# A nanobody against a tetratricopeptide repeat protein

The starting design is a 117-residue nanobody that lies across the helices of a tetratricopeptide repeat-containing protein from Cyanophyceae. All structures and binding outcomes here are computed, and none has been tested by experiment.

Target: DAEPLYIQALEMTKRLLGDEHPSVATSLNNLAALYDSQGRYSEAEPLYIQALTMRKHFLGDEHPSVATSLNNLAELYRSQGRYSDAEPLYIQSLDMIKRLLGDKHPAVATCLNNLALLYDSQGRYSEAEPLYIQALTM

Starting design: QVQLQESGGGLVQAGGSLRLSCAASGSISSFNFMGWYRQAPGKQRELVAVIDPGSTYYADSVKGRFTISRDNAKNTVYLQMDSLRPEDTAVYYCNAMKFGRRWSDYWGQGTQVTVSS

Folding the sequences together gives this model.
Amino acid sequence: DAEPLYIQALEMTKRLLGDEHPSVATSLNNLAALYDSQGRYSEAEPLYIQALTMRKHFLGDEHPSVATSLNNLAELYRSQGRYSDAEPLYIQSLDMIKRLLGDKHPAVATCLNNLALLYDSQGRYSEAEPLYIQALTM
Amino acid sequence: QVQLQESGGGLVQAGGSLRLSCAASGSISSFNFMGWYRQAPGKQRELVAVIDPGSTYYADSVKGRFTISRDNAKNTVYLQMDSLRPEDTAVYYCNAMKFGRRWSDYWGQGTQVTVSS
């Protein structure tokens, strides 16, 4: 069972490095992702939000780890059918990755696929298709 | 779970060189993105260099002086730092990221680099 190991890692990181260390945000994100993958959305959401808040505070608003938090929170919302909550977060993550790593970076393709899936999930196929095609041709 | 461990930091005179190593406890070939960040006292952690399978990126402040590389067989990423300056003094952190439907990132514990005049 992976959950006890993630909780132990979070507690050890806090004890060794302090509650406000960037590695604590990583541990929170990883625990949230475990809960998310188990369909435990109400348990995942506050951990993702806490990780996002911490990362913005310690790493700045423009950082790949912030984009990670935005993507994961968006995916959590998409999985629940909360499409209007997910869309701006996917867009923010995509735009941030482009600014930080460049328009041609492979992570951009992943962002485009995830945004396309959001539209696809809503039956918005005309909006999804060009994004999928763009990701494929990168 | 992958663990990252940095090494190679230390005290060096301005103009000198250091090579940092980041050893992973597992295969690094599964990561889409690996990089080095640094944090000076009282400042936010800033990106230094990134490597992915097809490209590298460097912050403007280190371009031409630092070189990032990876050795997948040794599960290790390196940062060669040449022409060091006192403003390069910081804790240097290794980072690895996996992109997909859900993203994950991992950080090392950091290694201190001190550049004296």

Numbering is sequential along each chain, not by an antibody scheme.

CDR3 supplies much of the interface. Its Trp103 rests among target Ala67, Thr68, Asn71, Ile97 and Cys111, while its Arg102 and Asp105 form salt bridges with target Asp36 and Arg55. In CDR1, Phe33 touches target Leu101, and in CDR2, Asp52 hydrogen-bonds to target His105. Framework residues meet the target around His57 to Pro64.

Each variant is built on the working design, the best so far, and compared with it.

## P53R + D105E

Binder Pro53 has no lasting target contact, while Asp105 pairs with target Arg55 and hydrogen-bonds to Ser65. The P53R + D105E variant seems, in prediction, to bind about as strongly as the starting design, which stays. Arg53 also finds no steady partner, and the longer Glu105 preserves the acid's interactions.

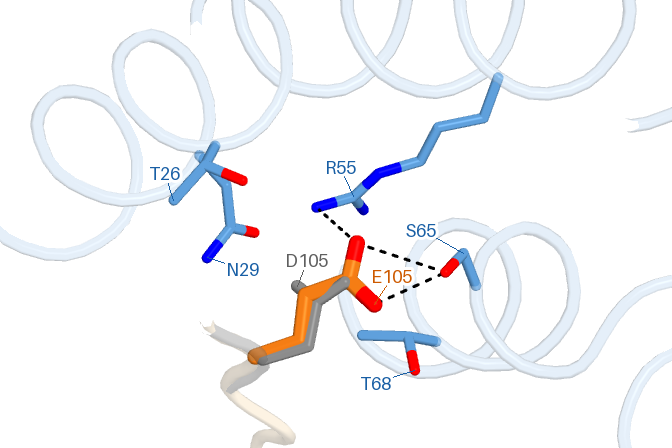
D105E near target Arg55 and Ser65, with the old side chain gray, the new one orange and target residues blue. These views use one predicted model apiece and draw its polar contacts as dashes; the text goes by what most predictions agree on, which may be fewer bonds.

## F99Y

Binder Phe99 lies against target Ala107 and Thr110. For the F99Y variant, the predicted strength of binding grows, and it becomes the working design. Tyr99 keeps those neighbors, and the backbone of binder Trp103 gains a hydrogen bond to target Asn29. The added hydroxyl has no evident partner, so it may act by shifting how CDR3 settles.

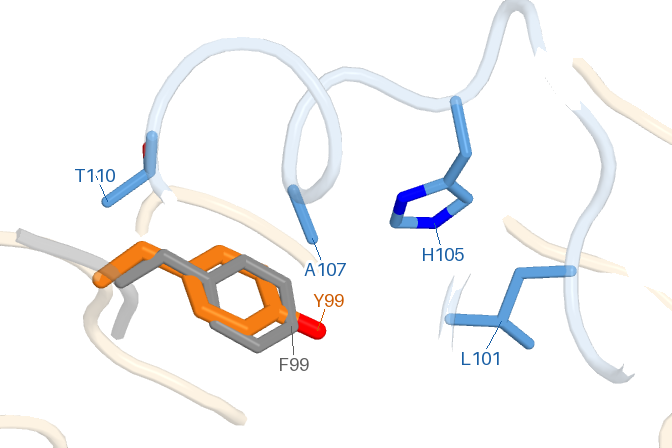
F99Y beside target Ala107 and Thr110.

## D105E

Binder Asp105, which engages target Arg55 and Ser65, now changes alone. The predicted affinity conferred by D105E trails that of the working design. Glu105 keeps the salt bridge and hydrogen bond, but binder Trp107 loses its own bond to Ser65. The extra methylene may disturb the local fit.

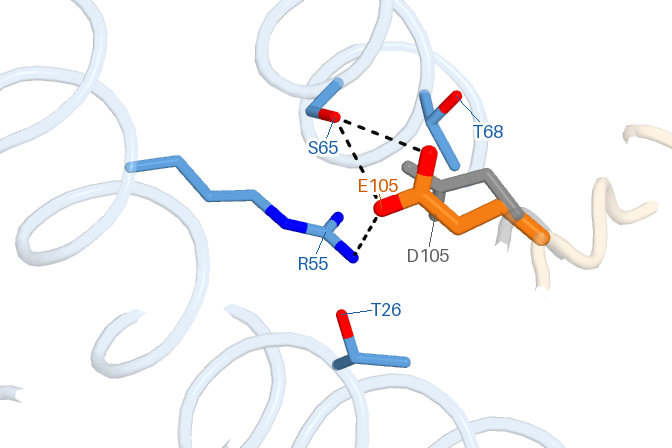
D105E with target Arg55, Ser65 and Thr68.

## F33M + D105E

Binder Phe33 touches target Leu101 and His105, and Asp105 still pairs with target Arg55. Versus the working design, F33M + D105E is predicted to be the stronger binder, and both changes are carried forward.

Met33 keeps only Leu101, Glu105 retains the salt bridge, and binder Tyr57 gains a hydrogen bond to the backbone of target Leu100. Binder Trp107 again loses its bond to Ser65, and Trp103 leaves target Ala67. Since D105E alone fares worse on the same background, the gain points to methionine, whose flexible chain may fit Leu101 better than a rigid ring.

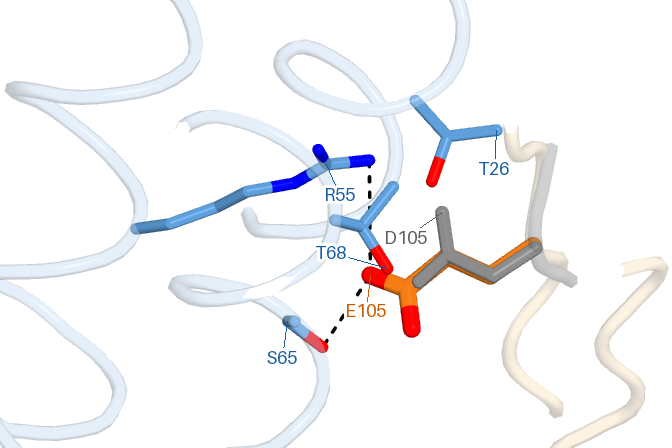
D105E, from the paired change, near target Arg55 and Ser65.

## M97Q

Binder Met97 rests on target Pro64. It seems from the model that the M97Q variant binds far less strongly than the working design. Gln97 gives up Pro64 and hydrogen-bonds to target Thr68. That bond probably cannot repay the lost nonpolar contact and the cost of taking an amide out of water.

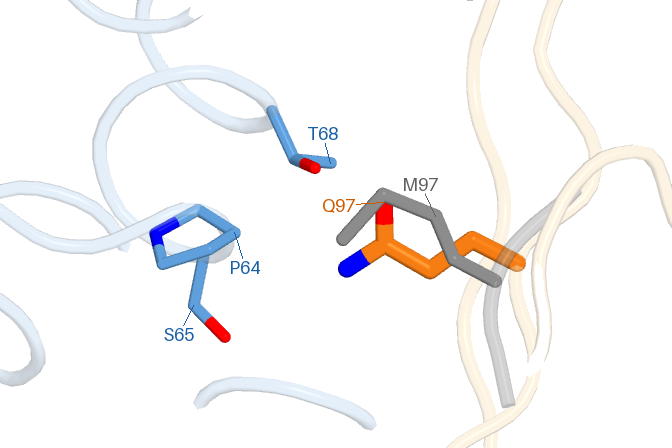
M97Q beside target Pro64 and Thr68.

## Y57V

Binder Tyr57, in CDR2, bonds to the backbone of target Leu100 and leans on Leu101. For the Y57V variant, computed binding strength grows greatly, and it becomes the working design. Val57 loses the hydrogen bond but keeps Leu101. A compact hydrophobic group may sit more easily against this leucine, although the contacts do not explain so large a gain.

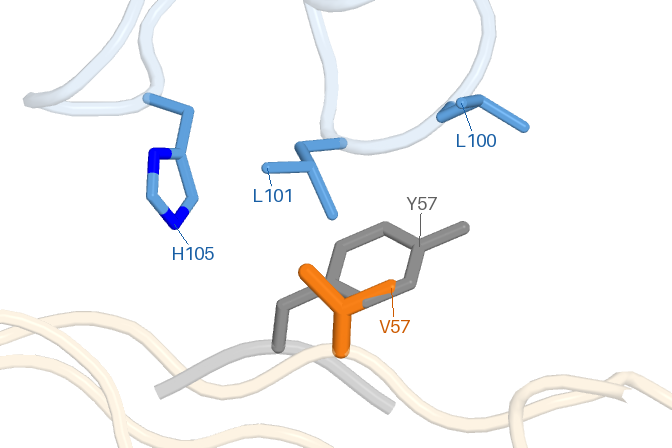
Y57V near target Leu100 and Leu101.

## R102N + E105R

Binder Arg102 and Glu105 form salt bridges with target Asp36 and Arg55, respectively. The expected affinity conferred by R102N + E105R falls far short of the working design's. The model finds no reliable placement for this variant. Both charge pairs are removed, and Arg105 would face another arginine. Repulsion is plausible, but the two changes cannot be separated.

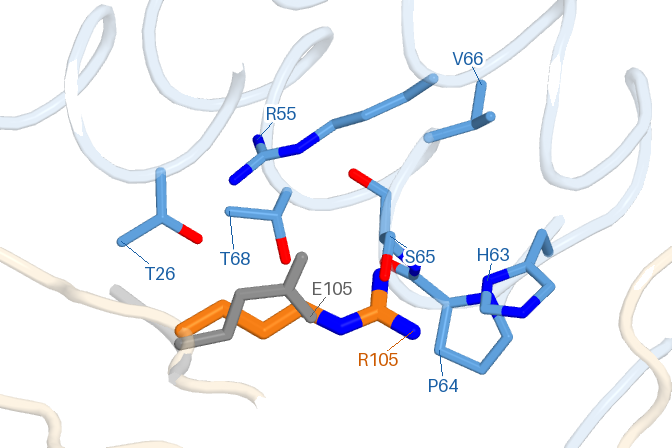
E105R near target Arg55 and Ser65, with the variant laid onto the earlier design's pose.

## D52S

Binder Asp52 lies against target His105 and hydrogen-bonds to it. Versus the working design, D52S is predicted to be an equally good binder, and is not adopted. Ser52 keeps the hydrogen bond, suggesting that a small polar group suffices without a negative charge.

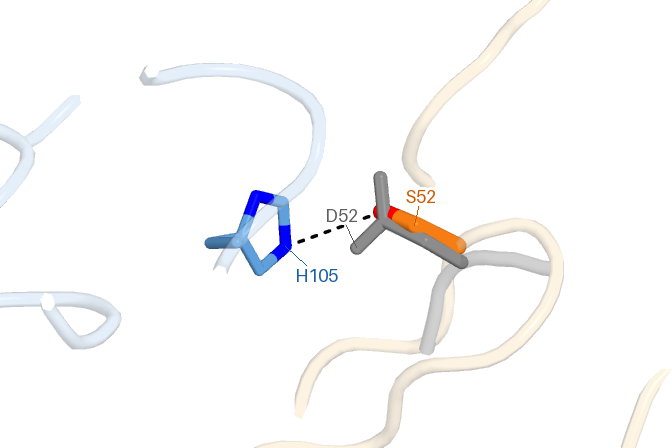
D52S next to target His105.

## Y106M

Binder Tyr106 touches target Thr26. The Y106M variant seems, as modelled, to bind about as strongly as the working design, which stays. Met106 has no persistent target contact, so the ring's contact with Thr26 probably contributes little.

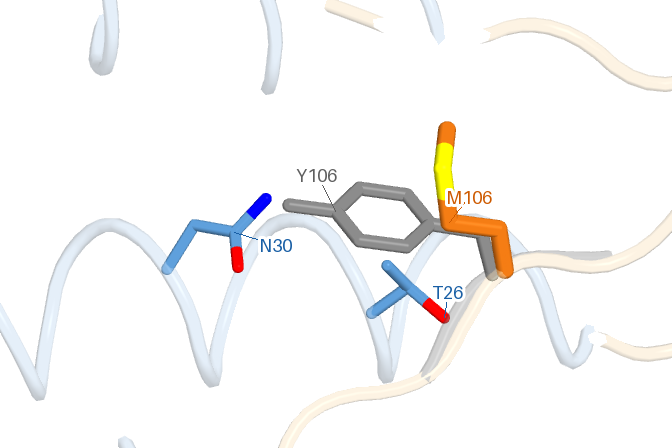
Y106M with target Thr26 and Asn30.

## G100R + R101K

Binder Gly100 and Arg101 bond through their backbones to target Asn114 and Asn71, respectively. Arg101 also lies along target Glu75 and Leu117, near the like-charged Arg78. For G100R + R101K, the predicted strength of binding shrinks.

Arg100 loses the backbone bond and only grazes the target, while Lys101 keeps its predecessor's contacts except Leu117. Glycine may allow a close approach that a side chain obstructs, though this pair alone cannot establish that.

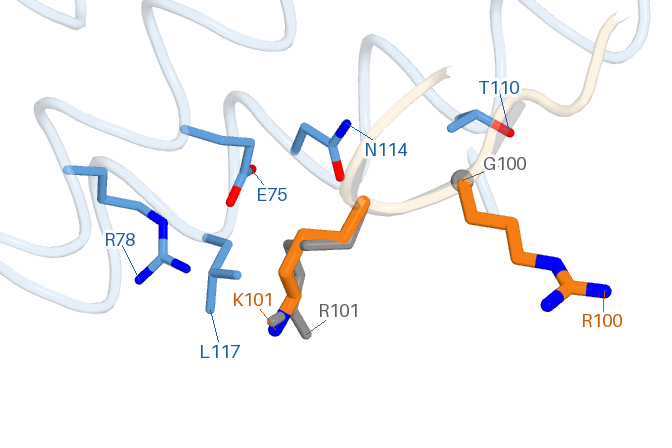
G100R and R101K near target Glu75, Thr110, Asn114 and Leu117.

## R101L + S104N

Binder Arg101 contacts target Asn71, Glu75 and Leu117, whereas Ser104 only brushes Thr68. The computed affinity conferred by R101L + S104N equals that of the working design, so neither change is kept. Leu101 of the binder retains the backbone bond and the Glu75 contact, and Asn104 bonds to target Asn30. Removing the positive charge near target Arg78 brings no net gain in this pairing.

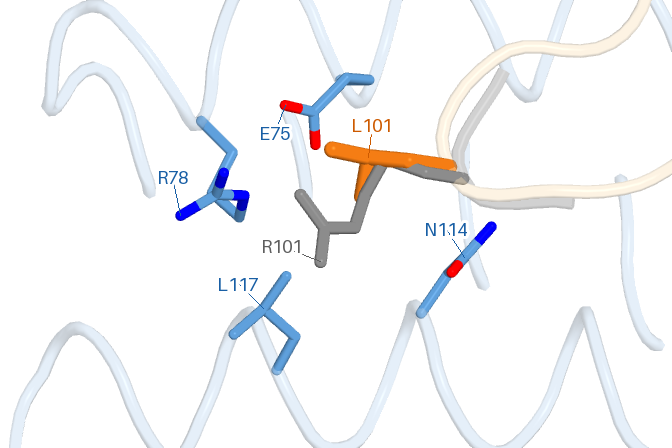
R101L near target Glu75, Arg78 and Leu117.

## D52H + G100H

Binder Asp52 bonds to target His105, and the Gly100 backbone to target Asn114. Versus the working design, D52H + G100H is predicted to be much the weaker binder. Both bonds vanish: His52 lies on target Pro106, and His100 scarcely reaches Thr110. Contacts also shift at binder Met33, Tyr37, Arg45 and Arg102, suggesting that one or both rings displace the nanobody.

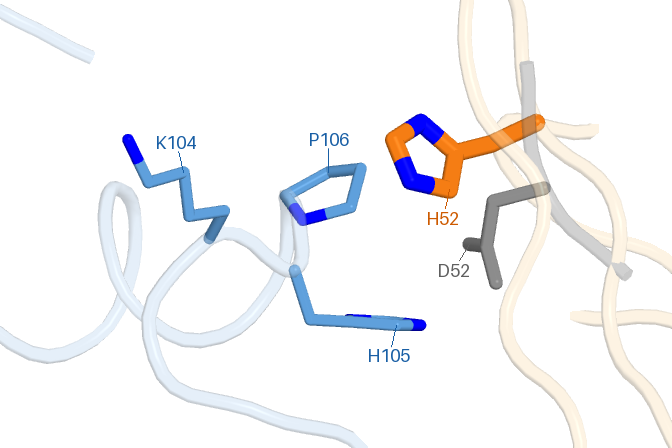
D52H beside target His105 and Pro106.

## R102Q

Binder Arg102 forms a salt bridge with target Asp36. It seems that the R102Q variant matches the working design in predicted binding, so arginine stays. Gln102 hydrogen-bonds to target Asp36 and Tyr48, which apparently compensates for the lost charge pair.

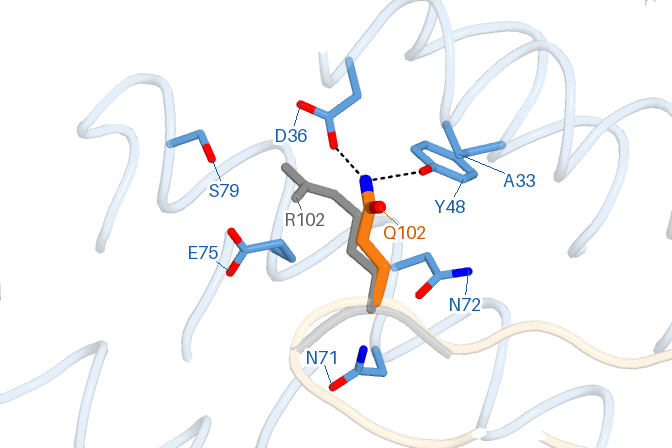
R102Q with target Asp36 and Tyr48.

## R101K

Binder Arg101, lying along target Glu75 and Leu117, now changes alone. For the R101K variant, modelled binding strength persists, and the working design stands. Lys101 loses Leu117 but keeps Glu75 and the backbone bond to Asn71. This points to G100R as the source of the earlier decline with G100R + R101K.

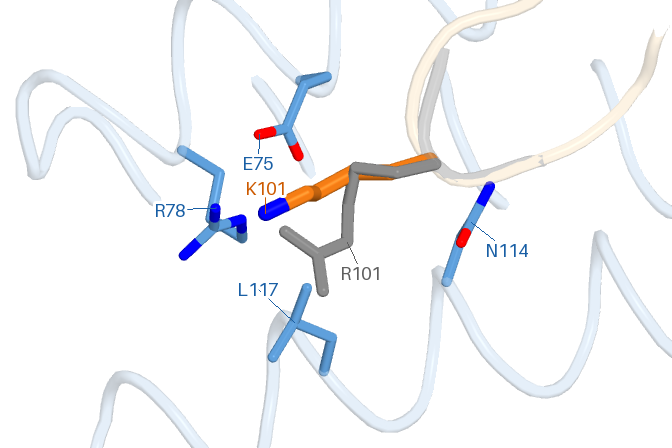
R101K near target Glu75, Arg78 and Leu117.

## R101S + W103L

Binder Arg101 spans target Glu75 and Leu117. Trp103 nestles among target Thr68, Asn71, Ile97, Thr110 and Cys111, with its backbone bonded to Asn72. The predicted affinity conferred by R101S + W103L trails the working design's by a wide margin, and no dependable bound arrangement emerges.

Leucine cannot cover the surface that an indole ring does. Since position 101 tolerates other residues, losing tryptophan is the likelier cause, though serine is not tested alone.

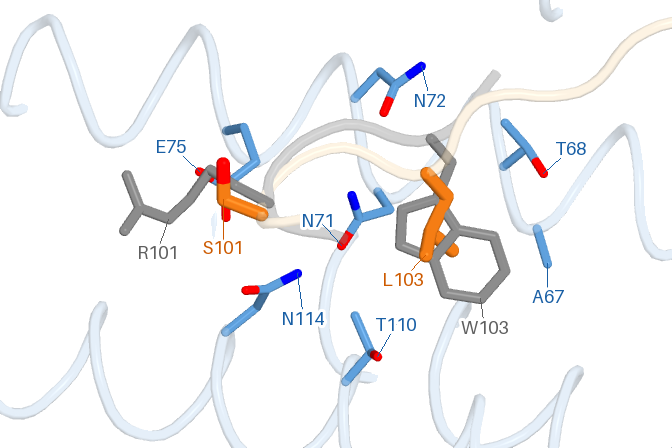
W103L and R101S near target Thr68, Asn71, Glu75 and Thr110.

## N95Y

Binder Asn95 makes no regular contact with the target. Versus the working design, N95Y is expected to be the weaker binder. Tyr95 reaches target Pro64, while binder Gln44 loses target Leu59. The ring may crowd a patch that binder Tyr37 and Met97 already occupy.

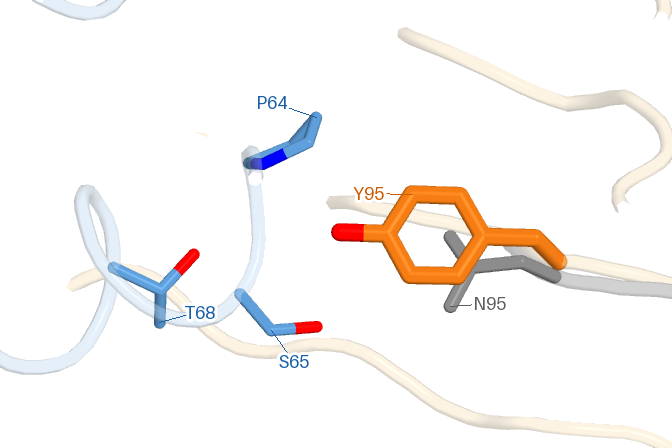
N95Y beside target Pro64 and Ser65.

## D52E + Y99K

Binder Asp52 bonds to target His105, and Tyr99 covers target Pro106, Ala107 and Thr110. The D52E + Y99K variant seems, by prediction, to bind about as strongly as the working design, and is not adopted.

Glu52 touches His105 and Pro106, while binder Ser55 takes over hydrogen bonding to His105. Lys99 still meets Ala107 and Thr110, probably through its methylenes. Binder Tyr106 also gains a bond to target Asn30, so gains may be offsetting losses.

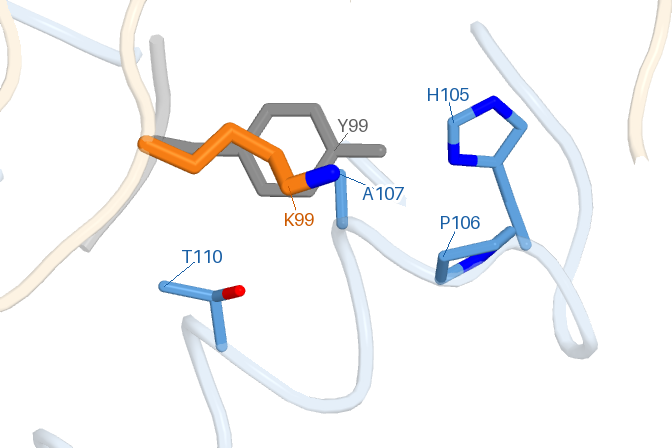
Y99K with target Pro106, Ala107 and Thr110.

## D52L

Binder Asp52, the partner of target His105, now changes to a nonpolar residue. For the D52L variant, the predicted strength of binding shrinks sharply. Leu52 only skims target Pro106, and binder Tyr37, Gln44 and Val57 each lose a contact. Leucine cannot hydrogen-bond to the histidine, and its branched bulk may unseat the surrounding interface.

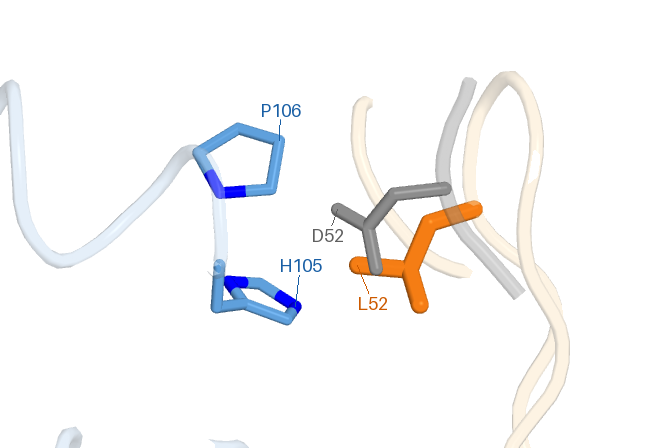
D52L near target His105 and Pro106.

## The final design

The best design overall carries F33M + Y57V + D105E + F99Y. It is predicted to bind far more strongly than the start, with a confidently modelled interface.

Final design: QVQLQESGGGLVQAGGSLRLSCAASGSISSFNMMGWYRQAPGKQRELVAVIDPGSTVYADSVKGRFTISRDNAKNTVYLQMDSLRPEDTAVYYCNAMKYGRRWSEYWGQGTQVTVSS

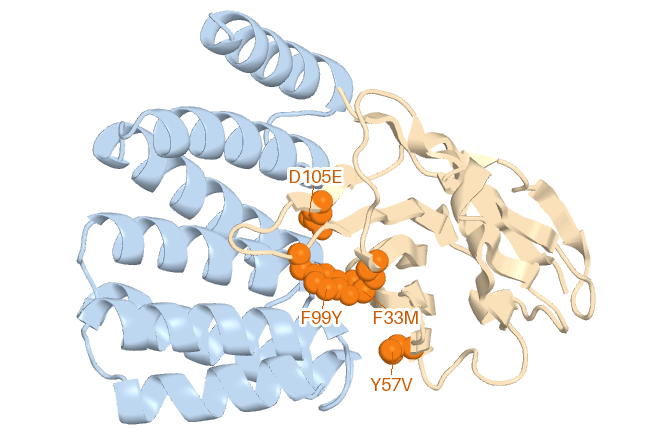
The final complex, with the target pale blue, the binder pale orange and the side chains that differ from the start as orange spheres.

## What this target wants from a binder

The predictions favor a CDR3 centered on Trp103, with Gly100 close to target Asn114, Tyr99 over Ala107 and Thr110, and nonpolar Met97 on Pro64. Around target Leu101, they favor methionine at binder position 33 and valine at 57 over the original aromatic rings.

Target His105 is best met by a small polar residue at binder position 52, either aspartate or serine. An acid at binder position 105 complements target Arg55, although glutamate shows no advantage of its own. Target Asp36 accepts arginine or glutamine at binder position 102, and positions 101 and 106 allow some variety.

The predictions disfavor leucine at 52, glutamine at 97, tyrosine at 95 and large side chains at 100. On the less certain evidence of paired changes, they also argue against histidine at 52, a positive charge at 105 and shrinking Trp103.